Target, acetyl-CoA carboxylase from an unclassified Nocardioides (possibly a single domain of it): MSKQQEVRAELAGNVYKILVSVGDEVNKGDQLIVLESMKMEIPVIAPKAGTVTAVNTSADSVIAEGDVLVVMEVPTD

Starting binder, a 121-residue nanobody (VHH): QVQLQESGGGLVQPGGSLRLSCAASGRSLSRYNASWFRQAPGKEREFVAVALARGDRTFYADSVQGRFTVSRDDAKNTVYLQMNSLKPEDTAVYYCAIKPPGRIGPEYYYWGQGTQVTVSS

Predicted complex (target, then binder):
Amino acid sequence: MSKQQEVRAELAGNVYKILVSVGDEVNKGDQLIVLESMKMEIPVIAPKAGTVTAVNTSADSVIAEGDVLVVMEVPTD
Amino acid sequence: QVQLQESGGGLVQPGGSLRLSCAASGRSLSRYNASWFRQAPGKEREFVAVALARGDRTFYADSVQGRFTVSRDDAKNTVYLQMNSLKPEDTAVYYCAIKPPGRIGPEYYYWGQGTQVTVSS
Repeated sequence: MSKQQEVRAELAGNVYKILVSVGDEVNKGDQLIVLESMKMEIPVIAPKAGTVTAVNTSADSVIAEGDVLVVMEVPTD
Repeated sequence: QVQLQESGGGLVQPGGSLRLSCAASGRSLSRYNASWFRQAPGKEREFVAVALARGDRTFYADSVQGRFTVSRDDAKNTVYLQMNSLKPEDTAVYYCAIKPPGRIGPEYYYWGQGTQVTVSS
């Protein structure tokens, strides 16, 4: 069985790069998105291995803390 | 070399339907996630749908969920997009793209040339 895992922004910023596509199989620690905040590039990483099922943002978008950026399907335990 | 050729685009009235095809050559589609993207004038290219290489699974953008169906026929090395209940906002160039599921990121896609879909009275 599997469940959905939301990956949220931990701070406000802009989306600098989107590194994944829907359907990608990622491992824990893989970079999904790079945010730009206060002239720093801040990677958003996968918290678990799984499959990307949605990318809820686009390059150059303004992001608030807590916004859902990526949805993944991960194994249940 | 992989080459992708889309077909089936055209002009259709709102509420109408179109079926897009993407014929692949050079490699078997069976090892690739097969995706459709679209790009309207002045907008970023956006994800539409994907048929995964494994597990007979499909995913859709929210804006097309329930109206579009992606499918694949690996024996014909072809992926399809059935578009029903078309709206003017579906007007775009539609691109077929394939990528192995273990390659992460959009730079690993092989892209087709695109086919124009226009939804207008």

The site centered on target residues I18 to V26, a stretch of strand and loop with a hydrophobic V22 and an acidic pair, D24 and E25. Nearby lay D30, Q31, V52, T53, S58 and E73. Numbering runs sequentially along each chain and follows no antibody scheme. All structures and binding changes described here were computed, and none was measured in the lab.

The starting binder made salt bridges from R54 and R57 in CDR2 to target E25 and E73, and from K99 in CDR3 to target D24. Binder F47 and F59 covered target V22, and N33 hydrogen-bonded to the backbone of target G23. CDR3 added backbone hydrogen bonds through P101 and G105, and side-chain contacts through I104 and Y109. Each variant was compared with the parent sequence, meaning the best design at that point.

The variant with I to P at position 104, in CDR3, was predicted to be a weaker binder than the parent sequence. Isoleucine had rested against target V26, and proline kept that contact while adding target D24, so lost packing did not explain the result. Proline restricts the backbone, which may have been costly right beside the hydrogen bonds of binder G105. The swap was dropped.

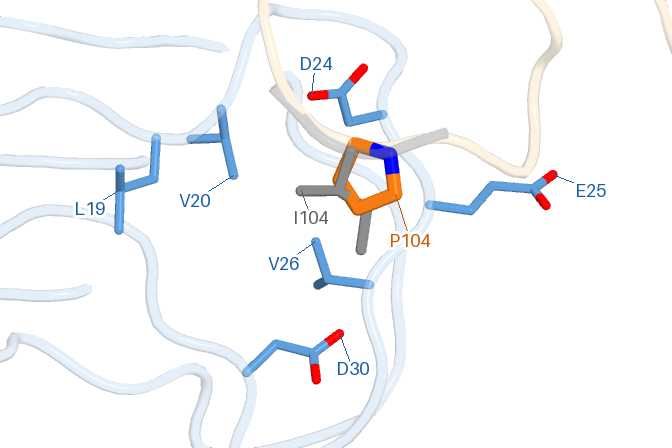
I to P at position 104 near target D24 and V26, with the old side chain in gray, the new one in orange and target residues in blue. These views use one predicted model apiece and draw its polar contacts as dashes; the description keeps to bonds found in a majority of the models.

After K to H at position 99 and P to R at position 101, both in CDR3, predicted binding deteriorated. K99 had paired with target D24, and P101 had made a backbone hydrogen bond with target E25. Histidine is shorter than lysine and mostly uncharged, while arginine lacks the rigidity of proline. The variant could not be placed reliably on the target, and either swap could have been responsible.

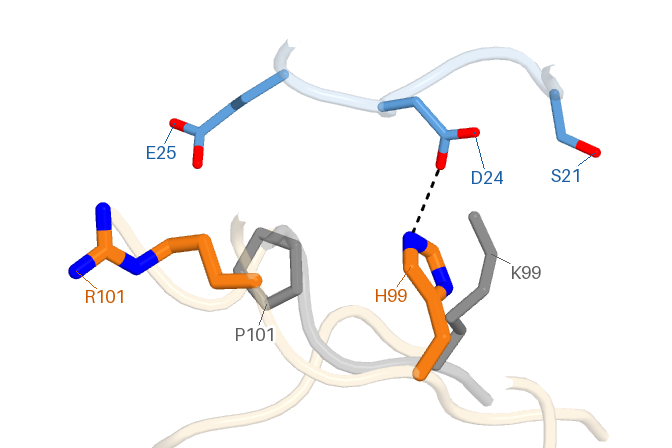
K to H at position 99 and P to R at position 101, with target S21, D24 and E25.

With I to R at position 104, recognition of the target was expected to continue essentially unaltered. Arginine gave up target V26 for a salt bridge with target D30, while binder N33 lost its hydrogen bond to target G23. Gains and losses may have cancelled, and I104 stayed.

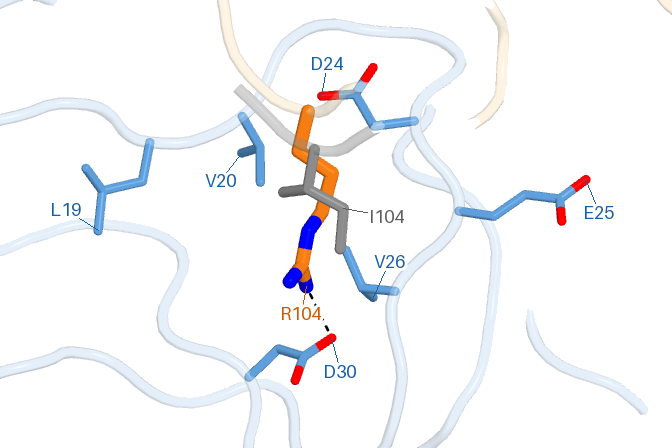
I to R at position 104, with target V26, D30 and their neighbors.

The variant with R to H at position 57, in CDR2, was classed as lowering predicted affinity. Arginine had formed a salt bridge with target E73, and with histidine the model found no dependable arrangement of the complex. The shorter, largely neutral ring probably could not replace that charge pair, so R57 was retained.

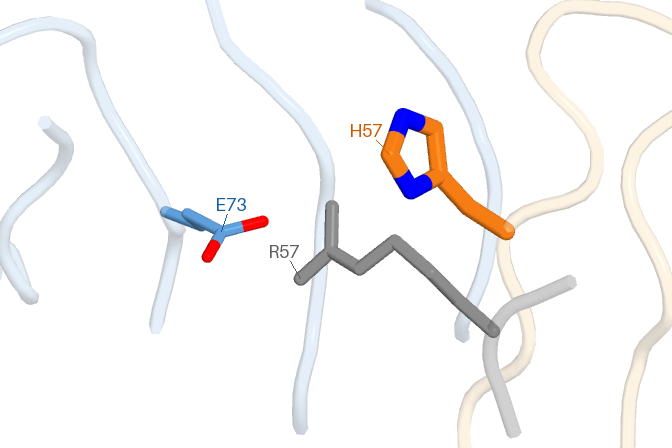
R to H at position 57, with target E73.

Carrying F to T at position 59 and K to N at position 99, the binder was predicted to be far weaker than the parent sequence. Threonine offered much less nonpolar surface where phenylalanine had covered target V22 and T53, and asparagine had no charge for target D24. The binding mode became uncertain, and the loss could not be divided between the two swaps.

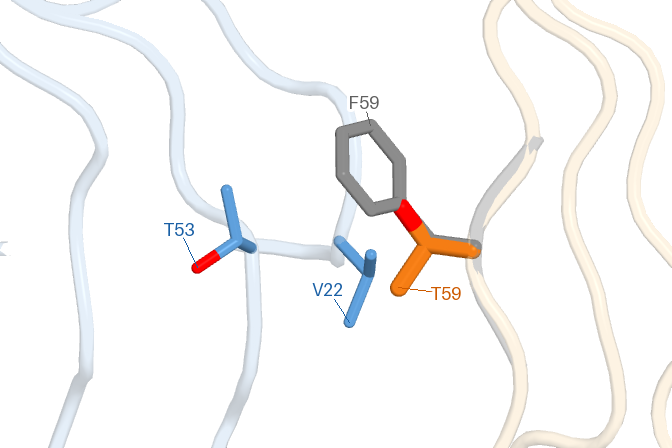
F to T at position 59 near target V22 and T53, with the variant overlaid on the earlier pose.

The variant combining L to I at position 52 with G to D at position 105 was a weaker binder in the predictions. L52, in CDR2, had only grazed target G23, whereas the backbone of G105 had hydrogen-bonded to target L19 and D24. Aspartate may have crowded that spot or been repelled by D24. However, the pose was unresolved and the isoleucine swap was never tested alone.

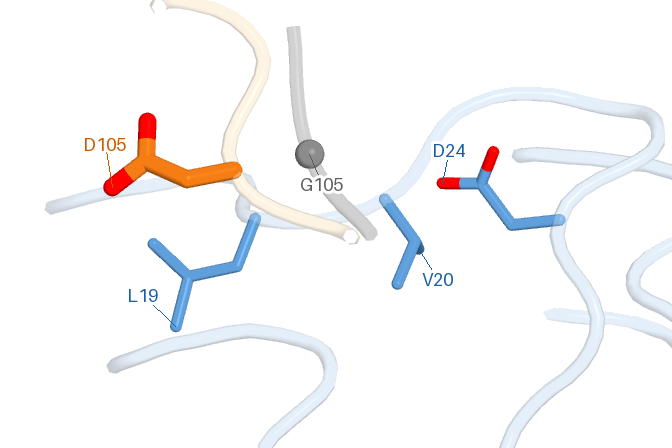
G to D at position 105, with target L19, V20 and D24.

Modelled binding declined after V to M at position 50 and Y to S at position 109. V50, in CDR2, had sat at the margin of target V22, and Y109, in CDR3, had leaned on target S21. One swap lengthened a side chain and the other removed an aromatic ring. With no trustworthy complex to inspect, crowding and lost contact both remained possible causes.

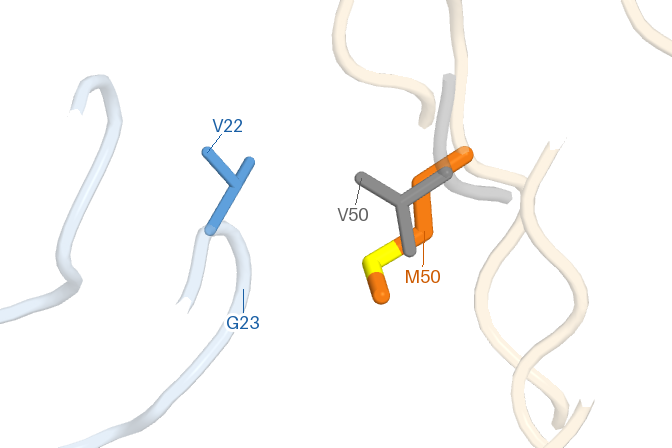
V to M at position 50, with target V22 and G23.

With G to K at position 102, in CDR3, recognition of the target was expected to improve. Glycine had made no consistent contact, while lysine just reached target E25, and binder I104 gained contact with target D24. No new salt bridge appeared, but added positive charge near the acidic pair was a plausible reason for the gain. This variant became the parent sequence.

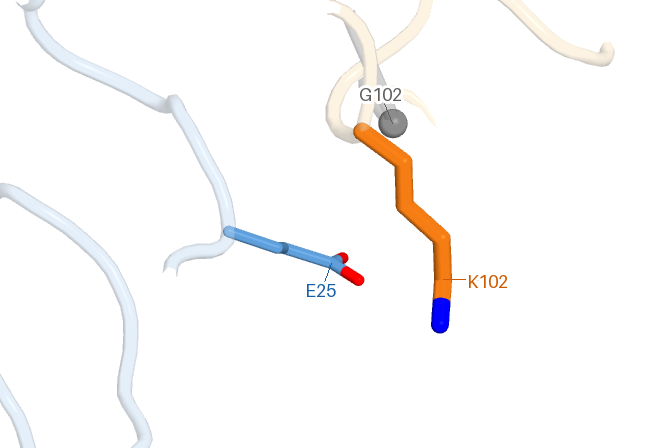
G to K at position 102, with target E25.

The variant with V to M at position 50 and F to M at position 59 was classed as sharply reducing predicted affinity. Both original residues had faced target V22, the valine only lightly, and F59 had also met target T53. Two flexible methionines may have fitted this patch poorly despite being hydrophobic, although the model gave no clear placement. The swap at position 50 had now appeared in two weaker variants, never alone.

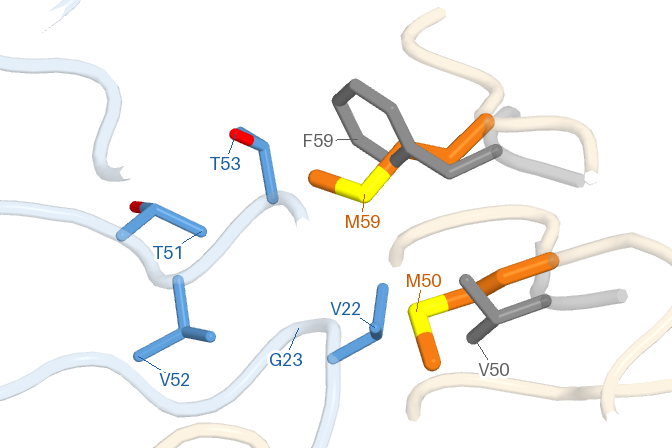
V to M at position 50 and F to M at position 59, with target V22, G23 and T51 to T53.

Carrying R to L at position 54, in CDR2, the binder was modelled as about equal to the parent sequence. The salt bridge from R54 to target E25 had not persisted in this parent, and leucine made no stable contact either. There was apparently little to lose by removing the arginine, but the swap brought no advantage and was not kept.

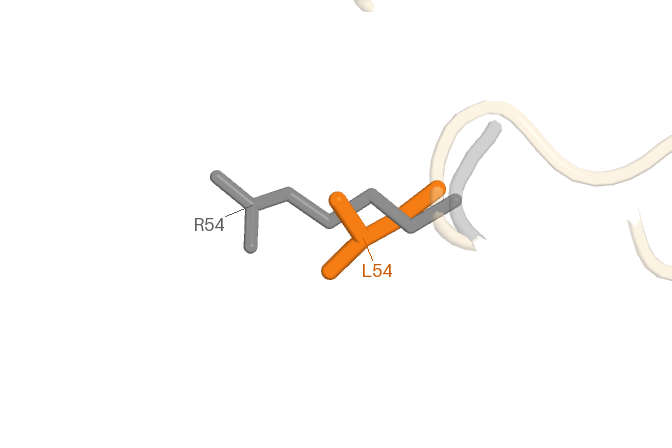
R to L at position 54, with no target residue close enough to be drawn.

The variant with G to I at position 105 was predicted to bind more weakly. Isoleucine pressed against target L19, but the backbone hydrogen bond to target D24 disappeared and the binder shifted. Neighboring I104 lost its contacts with target V20, D24 and V26. Together with the earlier aspartate variant, this suggested that the loop needed glycine here to lie close against the target.

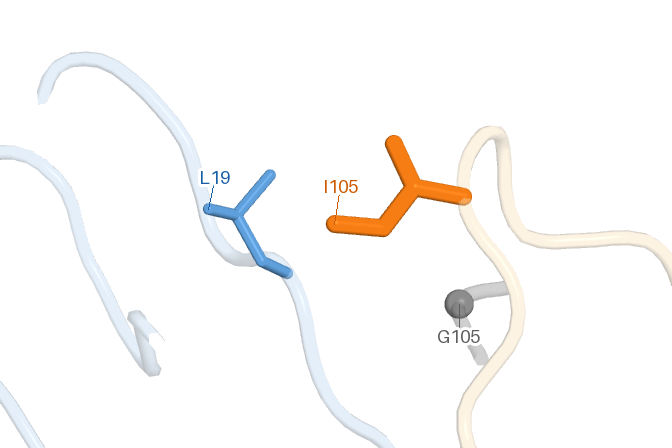
G to I at position 105 near target L19, with the old binder overlaid on the new pose.

After P to I at position 106, in CDR3, computed binding remained comparable. Proline had brushed target I18, L19 and S21, and isoleucine brushed only S21. These light contacts seemed to contribute little, and the parent sequence kept its proline.

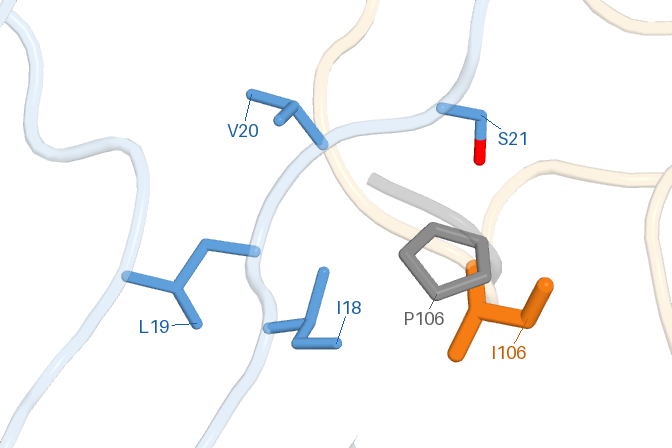
P to I at position 106, with target I18, L19, V20 and S21.

With V in place of I at position 104, recognition was expected to stay much the same. Valine met target V20, D24 and V26 just as isoleucine had, so the extra carbon appeared dispensable. The position had accepted a smaller side chain and a charged one, though not proline. I104 again stayed.

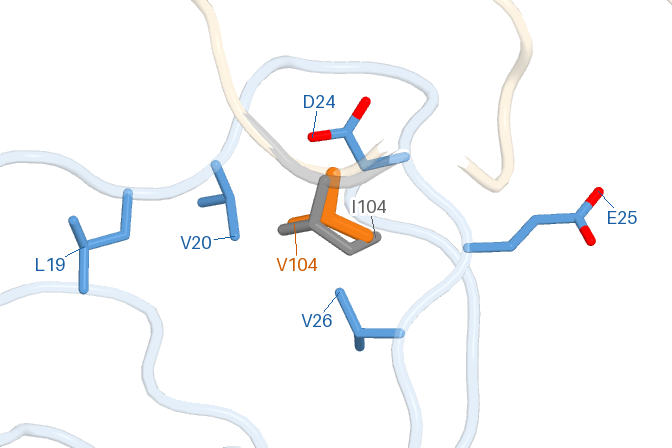
I to V at position 104, with target V20, D24, V26 and their neighbors.

The variant with N to D at position 33, in CDR1, fell among those with a large predicted loss of affinity. Asparagine had hydrogen-bonded to the backbone of target G23, but aspartate made no lasting contact. The backbone bonds from binder P101 to target E25 and from binder G105 to target D24 also vanished. Aspartate is nearly the same size, so the likely causes were the missing amide donor and a negative charge beside an acidic surface.

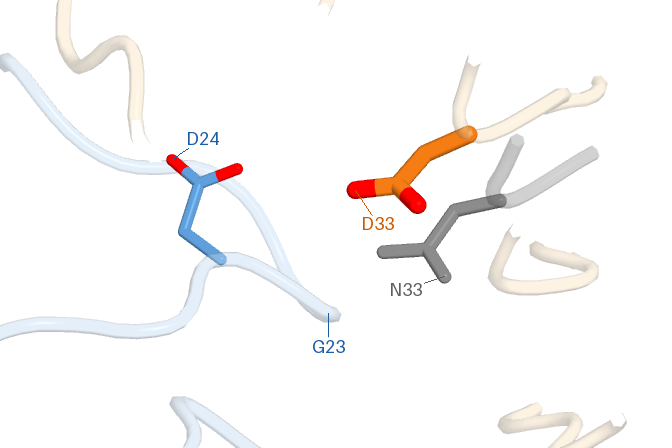
N to D at position 33, with target G23 and D24.

Carrying L to H at position 52, the binder was computed to be much weaker than the parent sequence. Leucine had only skimmed target G23, while histidine hydrogen-bonded to its backbone and contacted target E25. The pose moved, however, separating binder P101 from the E25 packing surface and binder I104 from target D24. The new hydrogen bond apparently came at the expense of the CDR3 fit.

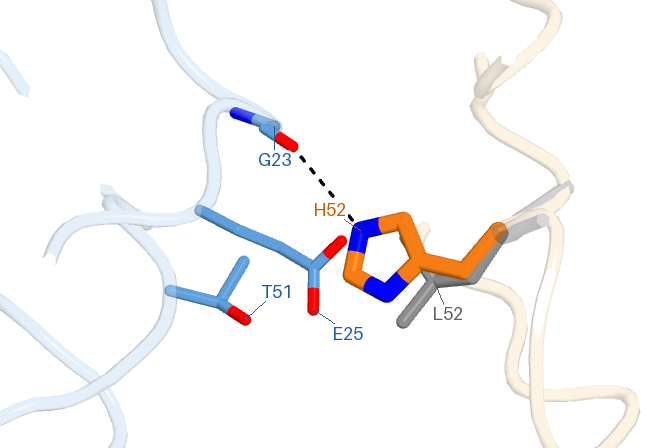
L to H at position 52 near target G23, E25 and T51, with the old binder overlaid on the new pose.

The variant with L to D at position 52 and P to Y at position 101 was a far weaker binder by prediction. Aspartate put negative charge where leucine had bordered target G23, and bulky tyrosine replaced a proline that had both hydrogen-bonded to and nestled against target E25. Either could have disrupted the interface, and no credible pose emerged to distinguish them.

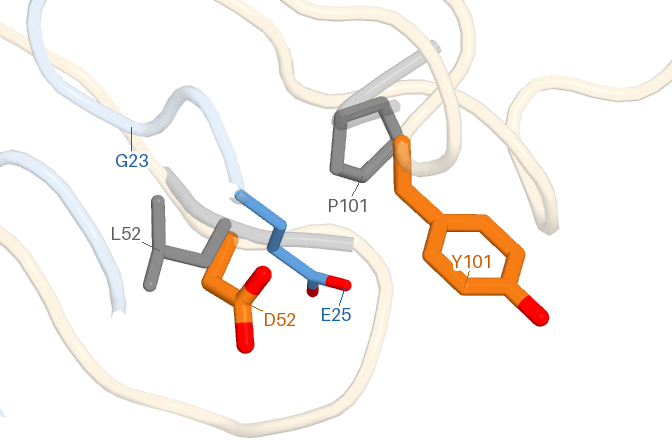
L to D at position 52 and P to Y at position 101 near target G23 and E25, with the variant overlaid on the earlier pose.

Predicted binding improved after R to H at position 54. Histidine made slight contact with target E25, where arginine had held none steadily. Binder V50 and L52 settled against target V22 and G23, but they had also done so in the leucine variant without benefit. A compact polar group near E25 may therefore have been the difference, although the contacts explained the gain only partly. This became the parent sequence, carrying K102 and H54.

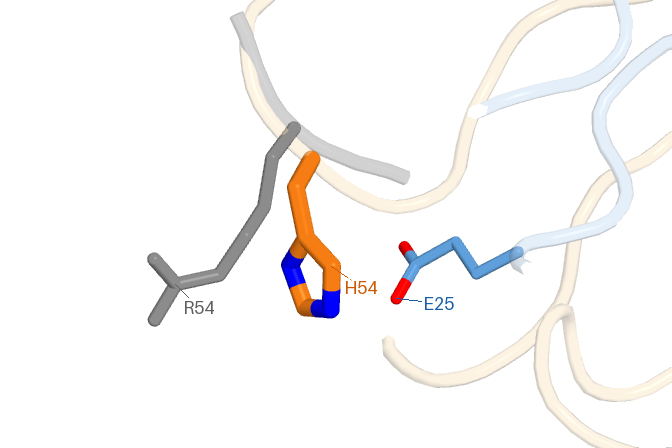
R to H at position 54, with target E25.

With K to G at position 99, recognition of the target was expected to deteriorate severely. The salt bridge with target D24 was gone, glycine made no regular contact, and the binder moved, losing packing at P101 and I104. This single swap suggested that the lysine anchored CDR3, consistent with the earlier paired variants that put histidine or asparagine here. K99 was retained.

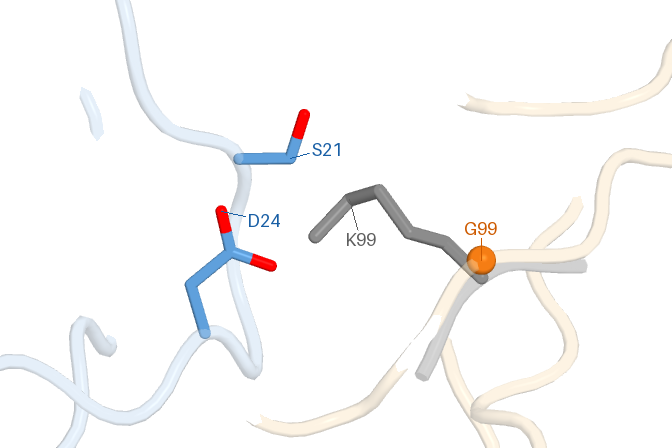
K to G at position 99, with target S21 and D24.

The variant with F to I at position 59 and Y to F at position 109 was classed as enhancing predicted affinity. Isoleucine kept the contacts with target V22 and T53. Phenylalanine stayed against target S21, without the hydrogen bond that tyrosine had made in the parent. An unfavorable approach between binder E44 and target D60, both acidic, also disappeared. A better nonpolar fit or less repulsion may have helped, but neither swap could be credited alone. Both were kept.

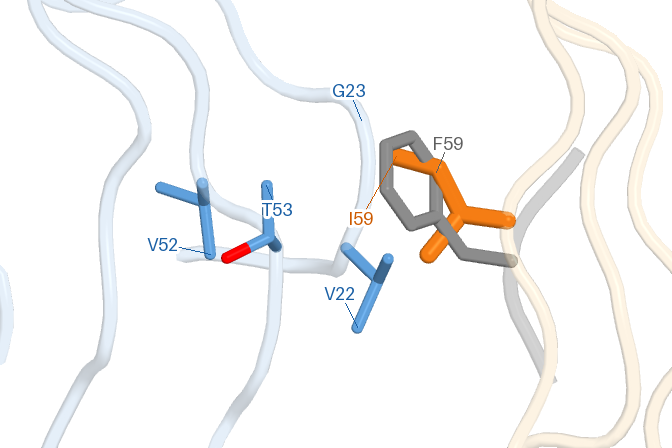
F to I at position 59, with target V22, G23, V52 and T53.

That variant was the best design overall, predicted to bind far better than the start and with a confidently modelled interface. It carried R to H at position 54, F to I at position 59, G to K at position 102 and Y to F at position 109. In its model, binder H54 hydrogen-bonded to target E25 and binder K102 lay against the same residue.

Final binder: QVQLQESGGGLVQPGGSLRLSCAASGRSLSRYNASWFRQAPGKEREFVAVALAHGDRTIYADSVQGRFTVSRDDAKNTVYLQMNSLKPEDTAVYYCAIKPPKRIGPEYFYWGQGTQVTVSS

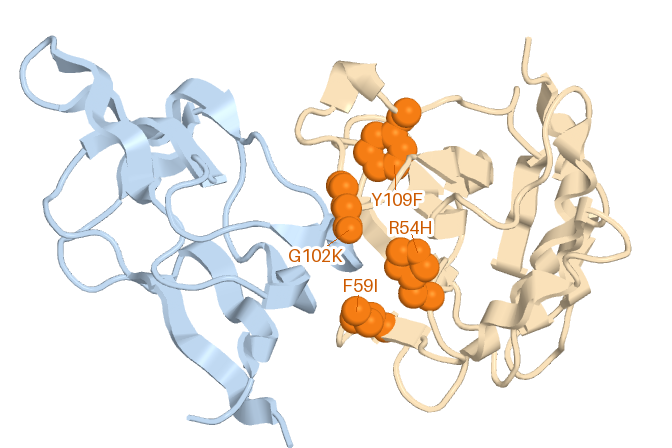
The whole final complex, with the target in pale blue, the binder in pale orange and side chains that differ from the start as orange spheres.

The predictions favored a binder that met this target's acidic residues with K99 at D24, R57 at E73, and K102 and H54 near E25. They favored a neutral amide at binder position 33 for the backbone of target G23, and glycine at position 105 for close backbone contact. Keeping P101 was also favored, though it was only ever swapped alongside another residue. Around target V22 and G23, the best model used nonpolar F47, V50, L52 and I59, with an aromatic ring at position 109 against target S21. Positions 104 and 106 were more tolerant.

The predictions argued against removing the charge at binder positions 57 or 99, placing aspartate near the acidic patch, adding bulk at 105, and using proline at 104 or histidine at 52. Extra contacts did not help when they displaced CDR3 from the target.